Scientist: The target is Carrier domain-containing protein.

Target sequence: MPDAIETAARSALAQVLPQDLPPEAIDPDADLEHLGLTSLNKVLFLTSVCDRVQVGLHHFTEHDLAAMRTLGQVVTALSRHAEVH

Starting minibinder sequence: SRREHFRAIHGHLKAVANAKSREEATERYKEARAAFVELAKEVEGPEMKASVKSLIKLIDFAIAIQINA

Structure prediction before any mutation:
Amino acid sequence: MPDAIETAARSALAQVLPQDLPPEAIDPDADLEHLGLTSLNKVLFLTSVCDRVQVGLHHFTEHDLAAMRTLGQVVTALSRHAEVH
Amino acid sequence: SRREHFRAIHGHLKAVANAKSREEATERYKEARAAFVELAKEVEGPEMKASVKSLIKLIDFAIAIQINA
């Protein structure tokens, strides 16, 4: 069911990480900061995924940005907003 | 057009994120922020305006963490 969101998130994340990881190799529980994701690249990443899956960026606050520390958490948050009734 | 707006947003964010120094990042951020402020005036519809305003808030937050941390 959420394969499209996870696929989009993995693809976008792989493009902004400093490491040369294929999208499927990214551990959904790994700390994004530990993988080298800067705060600015996190904004770039989130903006890219939101555009691709058509989730409005206005659903996410500064608190949400800070709280989403793993790929799994990002996918969960996007899935919540993509399930508009 | 939405595609052109996203391309501009992406280009600015990429420039800030890829800056080679704190000084360069600050300059790219100022340019990006100014562009996003103007973009908020140009986009049509309340949802799109809200999204661009949220983008501004998010980049302000992210740059504050990255520069001041």
């Amino acid at each position: 069911m959420p394969d499209a969101i996870e696929t989009a998130a993995r693809s976008a994340l792989a493009q902004v990480l400093p490491q040369d990881l294929p999208p499927e190799a990214i551990d959904p529980d790994a700390d994004l900061e530990h993988l080298g994701l800067t705060s600015l690249n996190k904004v770039l990443f989130l903006t890219s995924v939101c555009d691709r899956v058509q989730v409005g960026l206005h659903h996410f606050t500064e608190h949400d940005l800070a709280a989403m520390r793993t790929l799994g958490q990002v996918v969960t948050a996007l899935s919540r907003h993509a399930e508009v009734h | 057009s939405r595609r052109e707006h996203f391309r501009a947003i992406h280009g600015h964010l990429k420039a800030v994120a890829n800056a080679k120094s704190r000084e360069e990042a600050t300059e790219r951020y100022k340019e990006a922020r100014a562009a996003f402020v103007e973009l908020a005036k140009e986009v049509e519809g309340p949802e799109m305006k809200a999204s661009v305003k949220s983008l501004i808030k998010l980049i302000d937050f992210a740059i504050a963490i990255q520069i001041n941390a």

All the structures and outcomes here are computed predictions, with no experimental check.

The first round changes the binder's phenylalanine 6 to methionine. What happens?

Colleague: It is predicted to bind better and becomes the parent, the design that mutations build on. In helix 1, Phe6 rests against target Thr47, Ser48 and Asp51, while Met6 keeps only Asp51. Binder His10 and Leu13 also lose contacts, so the contacts don't explain the gain.

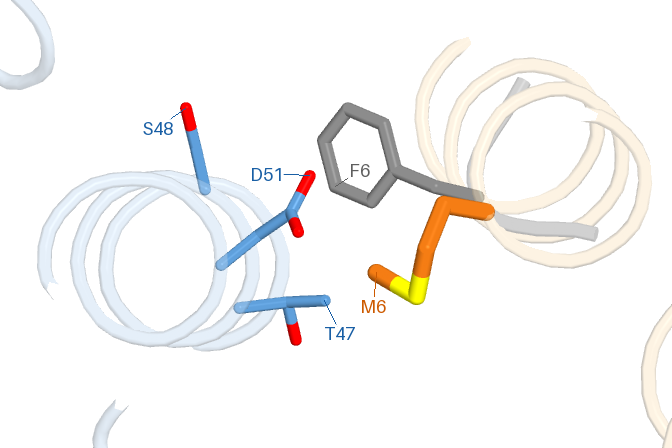
Phenylalanine 6 to methionine, with the old side chain gray, the new one orange, and target Thr47, Ser48 and Asp51 blue. Throughout, dashed lines are the polar contacts of just the one model drawn; only those that persist from model to model count as bonds in the text.

Scientist: What about methionine 6 to lysine, with alanine 17 to methionine?

Colleague: The modelled interface deteriorates sharply, so the parent stays. Lys6 forms a salt bridge with target Asp51. Further along helix 1, Met17 keeps target Asn41 but trades Leu40 for Leu44. The longer side chain may crowd that spot, though either mutation could be responsible.

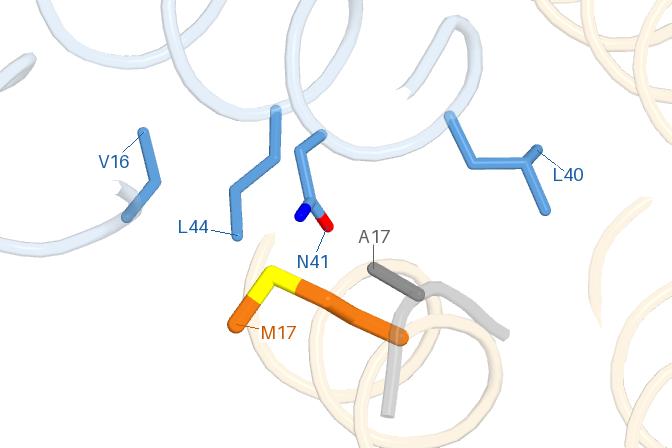
Alanine 17 to methionine, beside target Leu40, Asn41 and Leu44.

Scientist: And in helix 3, alanine 62 to valine plus glutamine 66 to phenylalanine?

Colleague: That pair comes out behind in the prediction and is dropped. Val62 adds target Val43 to its contacts with Ser39 and Leu40. Gln66 hydrogen-bonds to the backbone of those last two, whereas Phe66 finds no steady partner. Binder Ala17, Phe61 and Ile65 lose contacts too, suggesting that added bulk at one or both positions disturbs the fit.

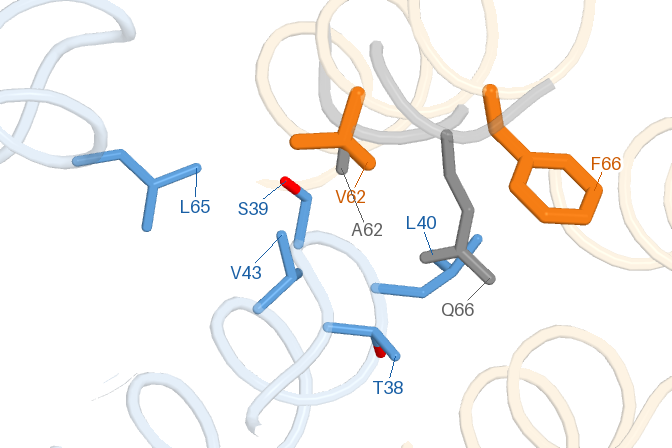
Alanine 62 to valine and glutamine 66 to phenylalanine, near target Ser39, Leu40 and Val43.

Scientist: How do lysine 14 to glutamate and leucine 55 to phenylalanine fare?

Colleague: They are predicted to destabilize the complex greatly, and neither is kept. In the parent, Lys14 lies against target Leu44, and Leu55 against target Leu57. The variant cannot be placed reliably on the target, so contacts can't tell us whether the reversed charge or the larger ring is to blame.

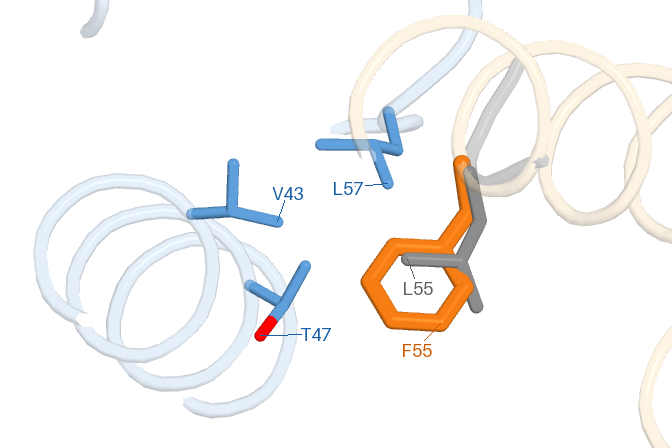
Leucine 55 to phenylalanine, with target Val43, Thr47 and Leu57.

Scientist: What does phenylalanine 61 to proline do alone?

Colleague: It is predicted to bind far worse and is discarded. Phe61 spans target Glu62, Leu65 and Ala66, while Pro61 reaches only Glu62. Proline lacks the backbone amide hydrogen that a helix relies on, so distortion of helix 3 may matter more than the lost contacts.

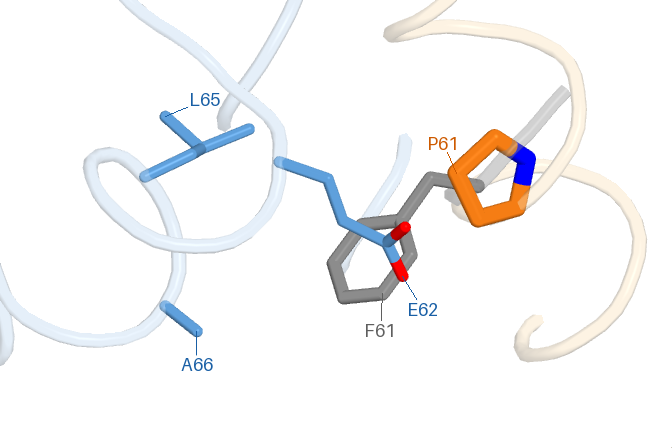
Phenylalanine 61 to proline, facing target Glu62, Leu65 and Ala66.

Scientist: The next round pairs alanine 17 to valine with leucine 58 to isoleucine.

Colleague: It comes out far behind in the prediction, leaving the parent in place. Val17 keeps alanine's partners. Ile58 holds target Val43 and Leu57 but exchanges Glu62 and Leu65 for Phe60. Both new side chains branch close to the backbone, which may suit these helical sites poorly, but their effects can't be separated.

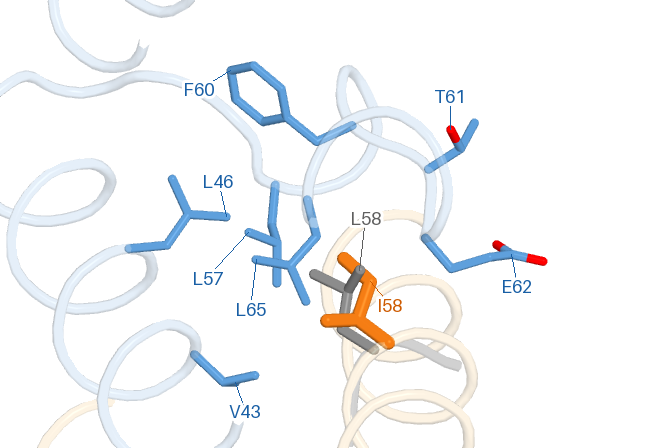
Leucine 58 to isoleucine, among target Val43, Leu57, Phe60, Glu62 and Leu65.

Scientist: And methionine 6 to tyrosine, with glutamate 47 to lysine?

Colleague: Predicted binding is far worse, so both are dropped. The parent's Met6 touches target Asp51, and its Glu47, in helix 3, touches target His58. The variant has no dependable bound arrangement. A rigid ring at 6 or a positive charge near the histidine might be unfavorable, but that is conjecture.

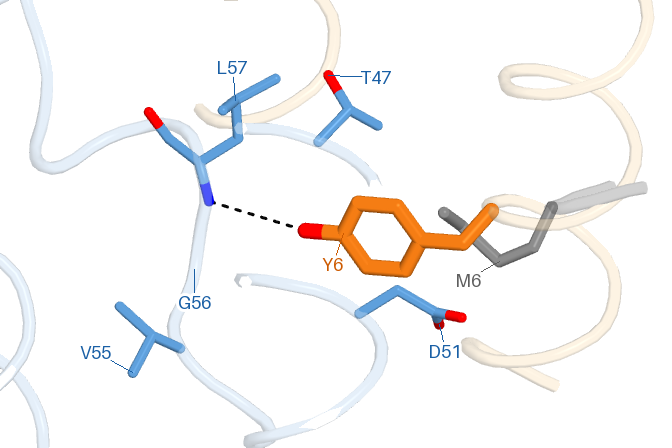
Methionine 6 to tyrosine, near target Thr47, Asp51 and Leu57.

Scientist: What comes of alanine 15 to arginine and isoleucine 63 to tyrosine?

Colleague: The modelled interface improves, and this is the new parent. Position 15 has no lasting target contact before or after. Tyr63 meets target Leu40 as isoleucine does, while binder Ile59 gains target Val43 and binder Ala17 loosens from Leu40 and Asn41. The ring may cover the leucine better, or arginine may help indirectly.

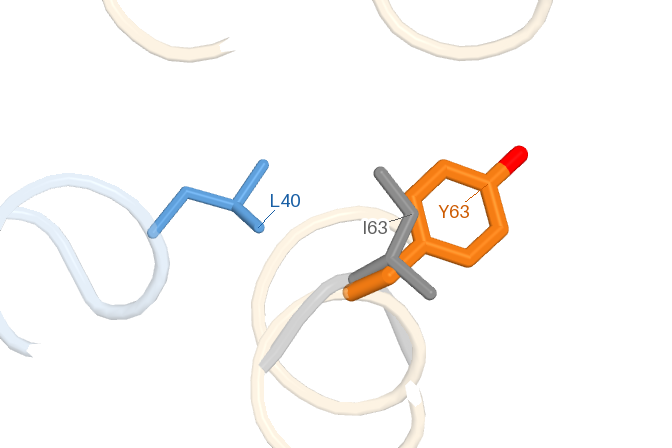
Isoleucine 63 to tyrosine, beside target Leu40.

Scientist: Back in helix 1, how about leucine 13 to serine?

Colleague: This mutation is predicted to destabilize the complex severely and isn't kept. Leu13 contacts target Leu44 and Thr47, while Ser13 retains only Leu44. Binder Gln66 also loses its hydrogen bond to target Ser39, although binder Leu58 and Phe61 gain contacts. A small polar residue probably leaves this hydrophobic spot underfilled.

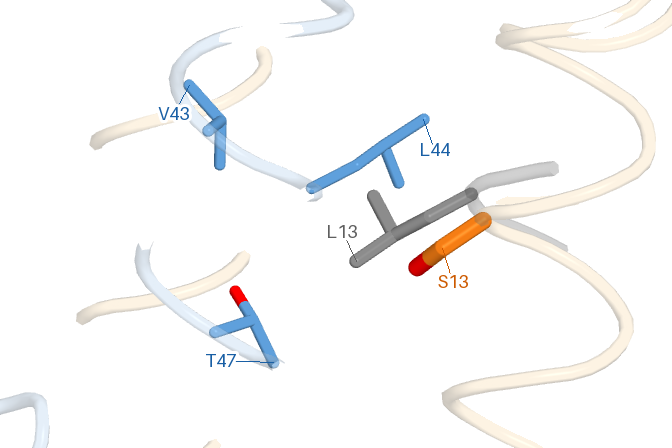
Leucine 13 to serine, with target Val43, Leu44 and Thr47.

Scientist: And alanine 50 to serine, with phenylalanine 61 to isoleucine?

Colleague: Predicted binding is about the same, so the parent stands. Ser50 still sits against target His58, and Ile61 keeps target Glu62 while losing Ala66. Proline at 61 keeps that same contact, which supports the idea that its problem lies in the backbone.

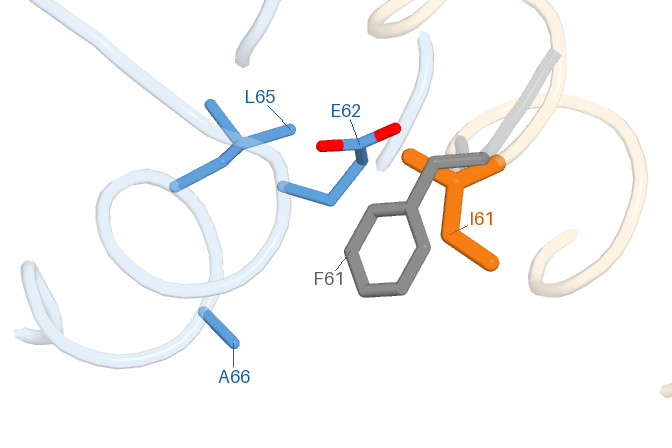
Phenylalanine 61 to isoleucine, facing target Glu62, Leu65 and Ala66.

Scientist: What happens with alanine 17 to leucine and serine 51 to alanine?

Colleague: The modelled interface deteriorates, and neither carries forward. Leu17 engages target Leu40, Asn41 and Leu44, where alanine only grazes the surface. But Ala51 lacks the hydroxyl that hydrogen-bonds to target His58 and the Leu57 backbone. That loss could be the cost, as could crowding at 17, since contacts shift along both helices.

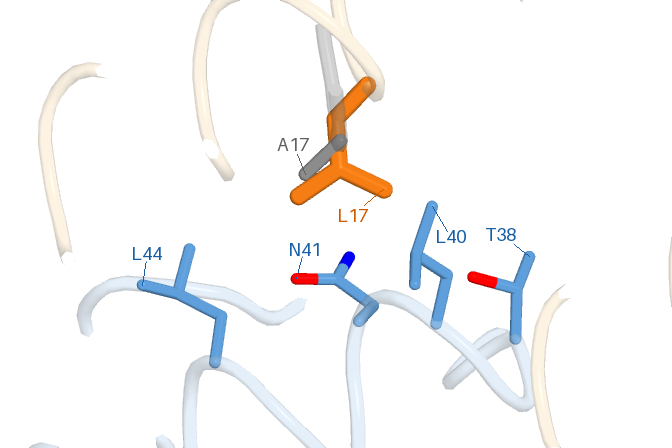
Alanine 17 to leucine, near target Leu40, Asn41 and Leu44.

Scientist: How does arginine 2 to tyrosine do, at the start of helix 1?

Colleague: It comes out about level in the prediction and isn't adopted. Arg2 has no regular partner, whereas Tyr2 hydrogen-bonds to target Asp51. At the interface's edge, such a bond may merely replace one with water.

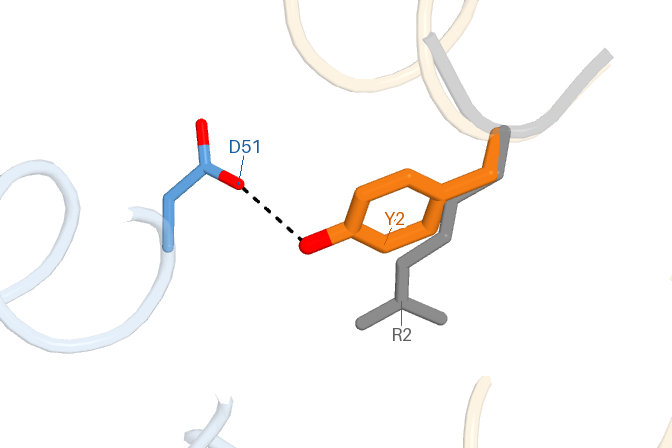
Arginine 2 to tyrosine, beside target Asp51.

Scientist: And isoleucine 65 to glutamate, near the end of helix 3?

Colleague: The modelled interface is about as good as before, and Ile65 stays. Its packing against target Ser39 gives way to a hydrogen bond from Glu65, apparently an even exchange.

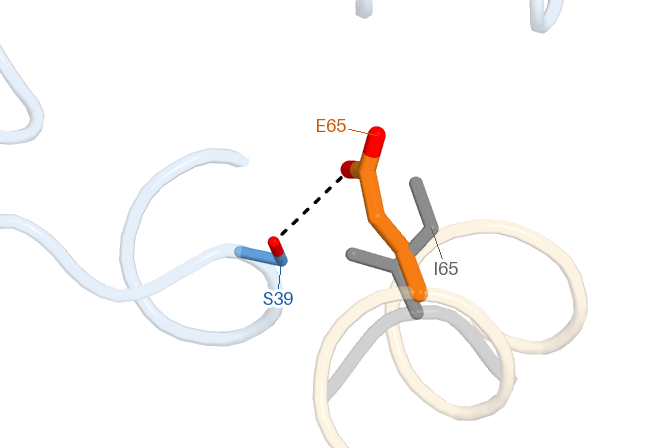
Isoleucine 65 to glutamate, beside target Ser39.

Scientist: This round combines leucine 13 to isoleucine with isoleucine 59 to phenylalanine.

Colleague: The pair comes out ahead in the prediction and becomes the parent. Ile13 keeps target Leu44 but releases Thr47, which now hydrogen-bonds with binder His10. Position 59 switches from target Val43 to Leu40. Binder Ala17 regains Leu40 and His10 gains Leu44, while binder Leu58 loses Val43. Fuller coverage of the two target leucines may explain the gain, but neither mutation can take sole credit.

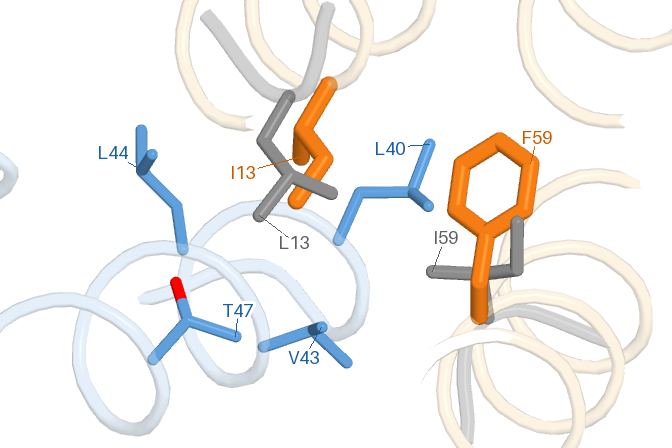
Leucine 13 to isoleucine and isoleucine 59 to phenylalanine, with target Leu40, Val43, Leu44 and Thr47.

Scientist: What about isoleucine 13 to leucine, with tyrosine 63 to phenylalanine?

Colleague: Predicted binding hardly changes, so the parent remains. Leu13 adds target Val43 and Thr47, but binder His10 loses its hydrogen bond. Phe63 still covers target Leu40, suggesting that tyrosine's hydroxyl is dispensable.

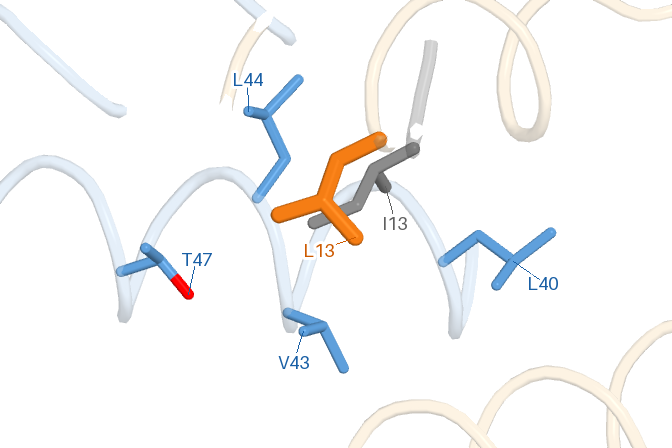
Isoleucine 13 to leucine, near target Val43, Leu44 and Thr47.

Scientist: And serine 54 to threonine, plus lysine 57 to glycine?

Colleague: The complex is predicted to be about equally stable, and neither is kept. Thr54 retains target His58 and adds target Leu57. The binder's own position 57 only brushes target Glu62 either way. Glycine usually weakens a helix, so a gain and a cost might cancel.

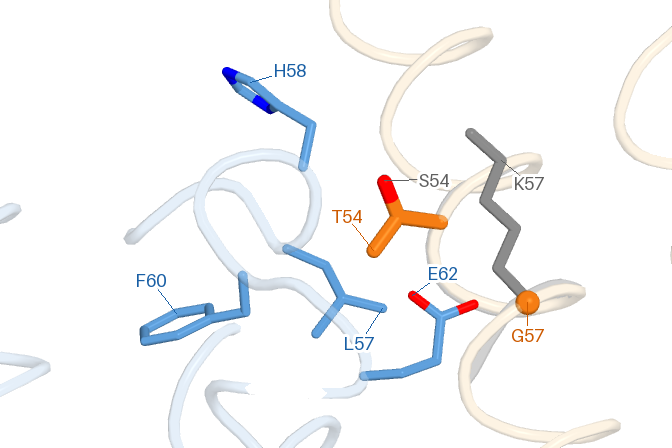
Serine 54 to threonine and lysine 57 to glycine, with target Leu57, His58 and Glu62.

Scientist: How do phenylalanine 61 to methionine and glutamine 66 to methionine fare?

Colleague: They roughly tie with the parent in the prediction and aren't carried forward. Met61 keeps target Glu62 and Leu65 but loses Ala66. Met66 stays against target Leu40 without glutamine's hydrogen bonds to Thr38 and the Leu40 backbone. New contacts from binder Met6 and Ile13 may compensate.

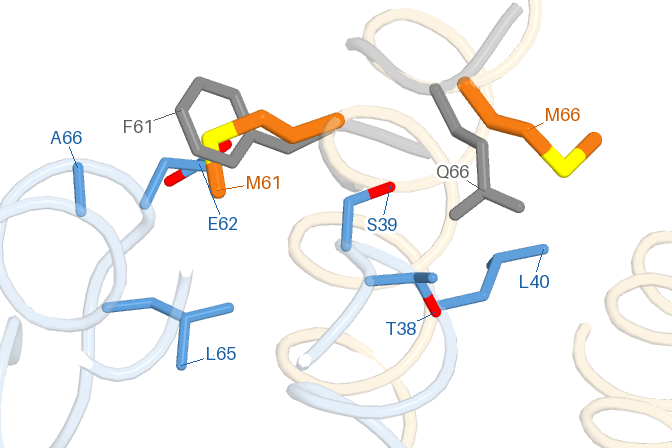
Phenylalanine 61 to methionine and glutamine 66 to methionine, with target Thr38, Leu40, Glu62, Leu65 and Ala66.

Scientist: Which design is best overall?

Colleague: The current parent, which is predicted to bind far better than the start and has a confidently modelled interface. It carries Met6, Ile13, Arg15, Phe59 and Tyr63.

Its sequence: SRREHMRAIHGHIKRVANAKSREEATERYKEARAAFVELAKEVEGPEMKASVKSLIKLFDFAYAIQINA

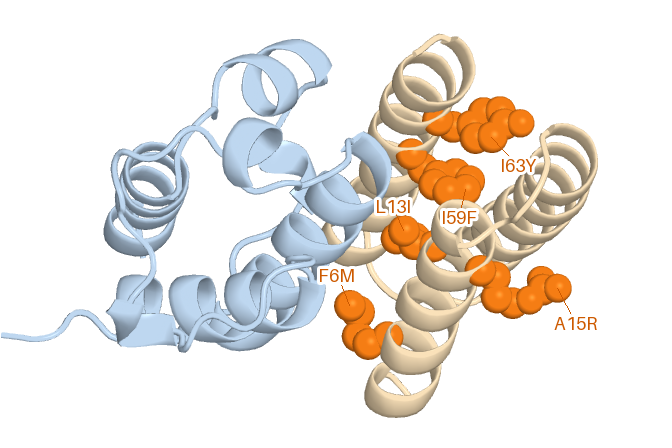
The whole final complex, with the target pale blue, the binder pale orange, and side chains that differ from the start as orange spheres.

Scientist: So what does this target want from a binder?

Colleague: The predictions favor hydrophobic cover from helices 1 and 3. Binder Val16, Ala17, Phe59, Ala62 and Tyr63 surround target Leu40, while isoleucine or leucine at 13 joins His10 and Lys14 over target Leu44. Binder Leu55 and Leu58 meet target Leu57, and binder Ser51 hydrogen-bonds to that residue's backbone and to target His58.

Methionine is preferred to phenylalanine at binder position 6. Position 61 appears to accept phenylalanine, isoleucine or methionine, and 66 glutamine or methionine. Extra hydrogen bonds from 2 or 65 bring no clear predicted gain.

The clearest things to avoid are serine at 13 and proline at 61. The predictions also lean against enlarging Ala17 or Ala62, removing Ser51's hydroxyl, replacing Leu55 or Leu58, and reversing the charge at 14 or 47, though those warnings rest on paired mutations.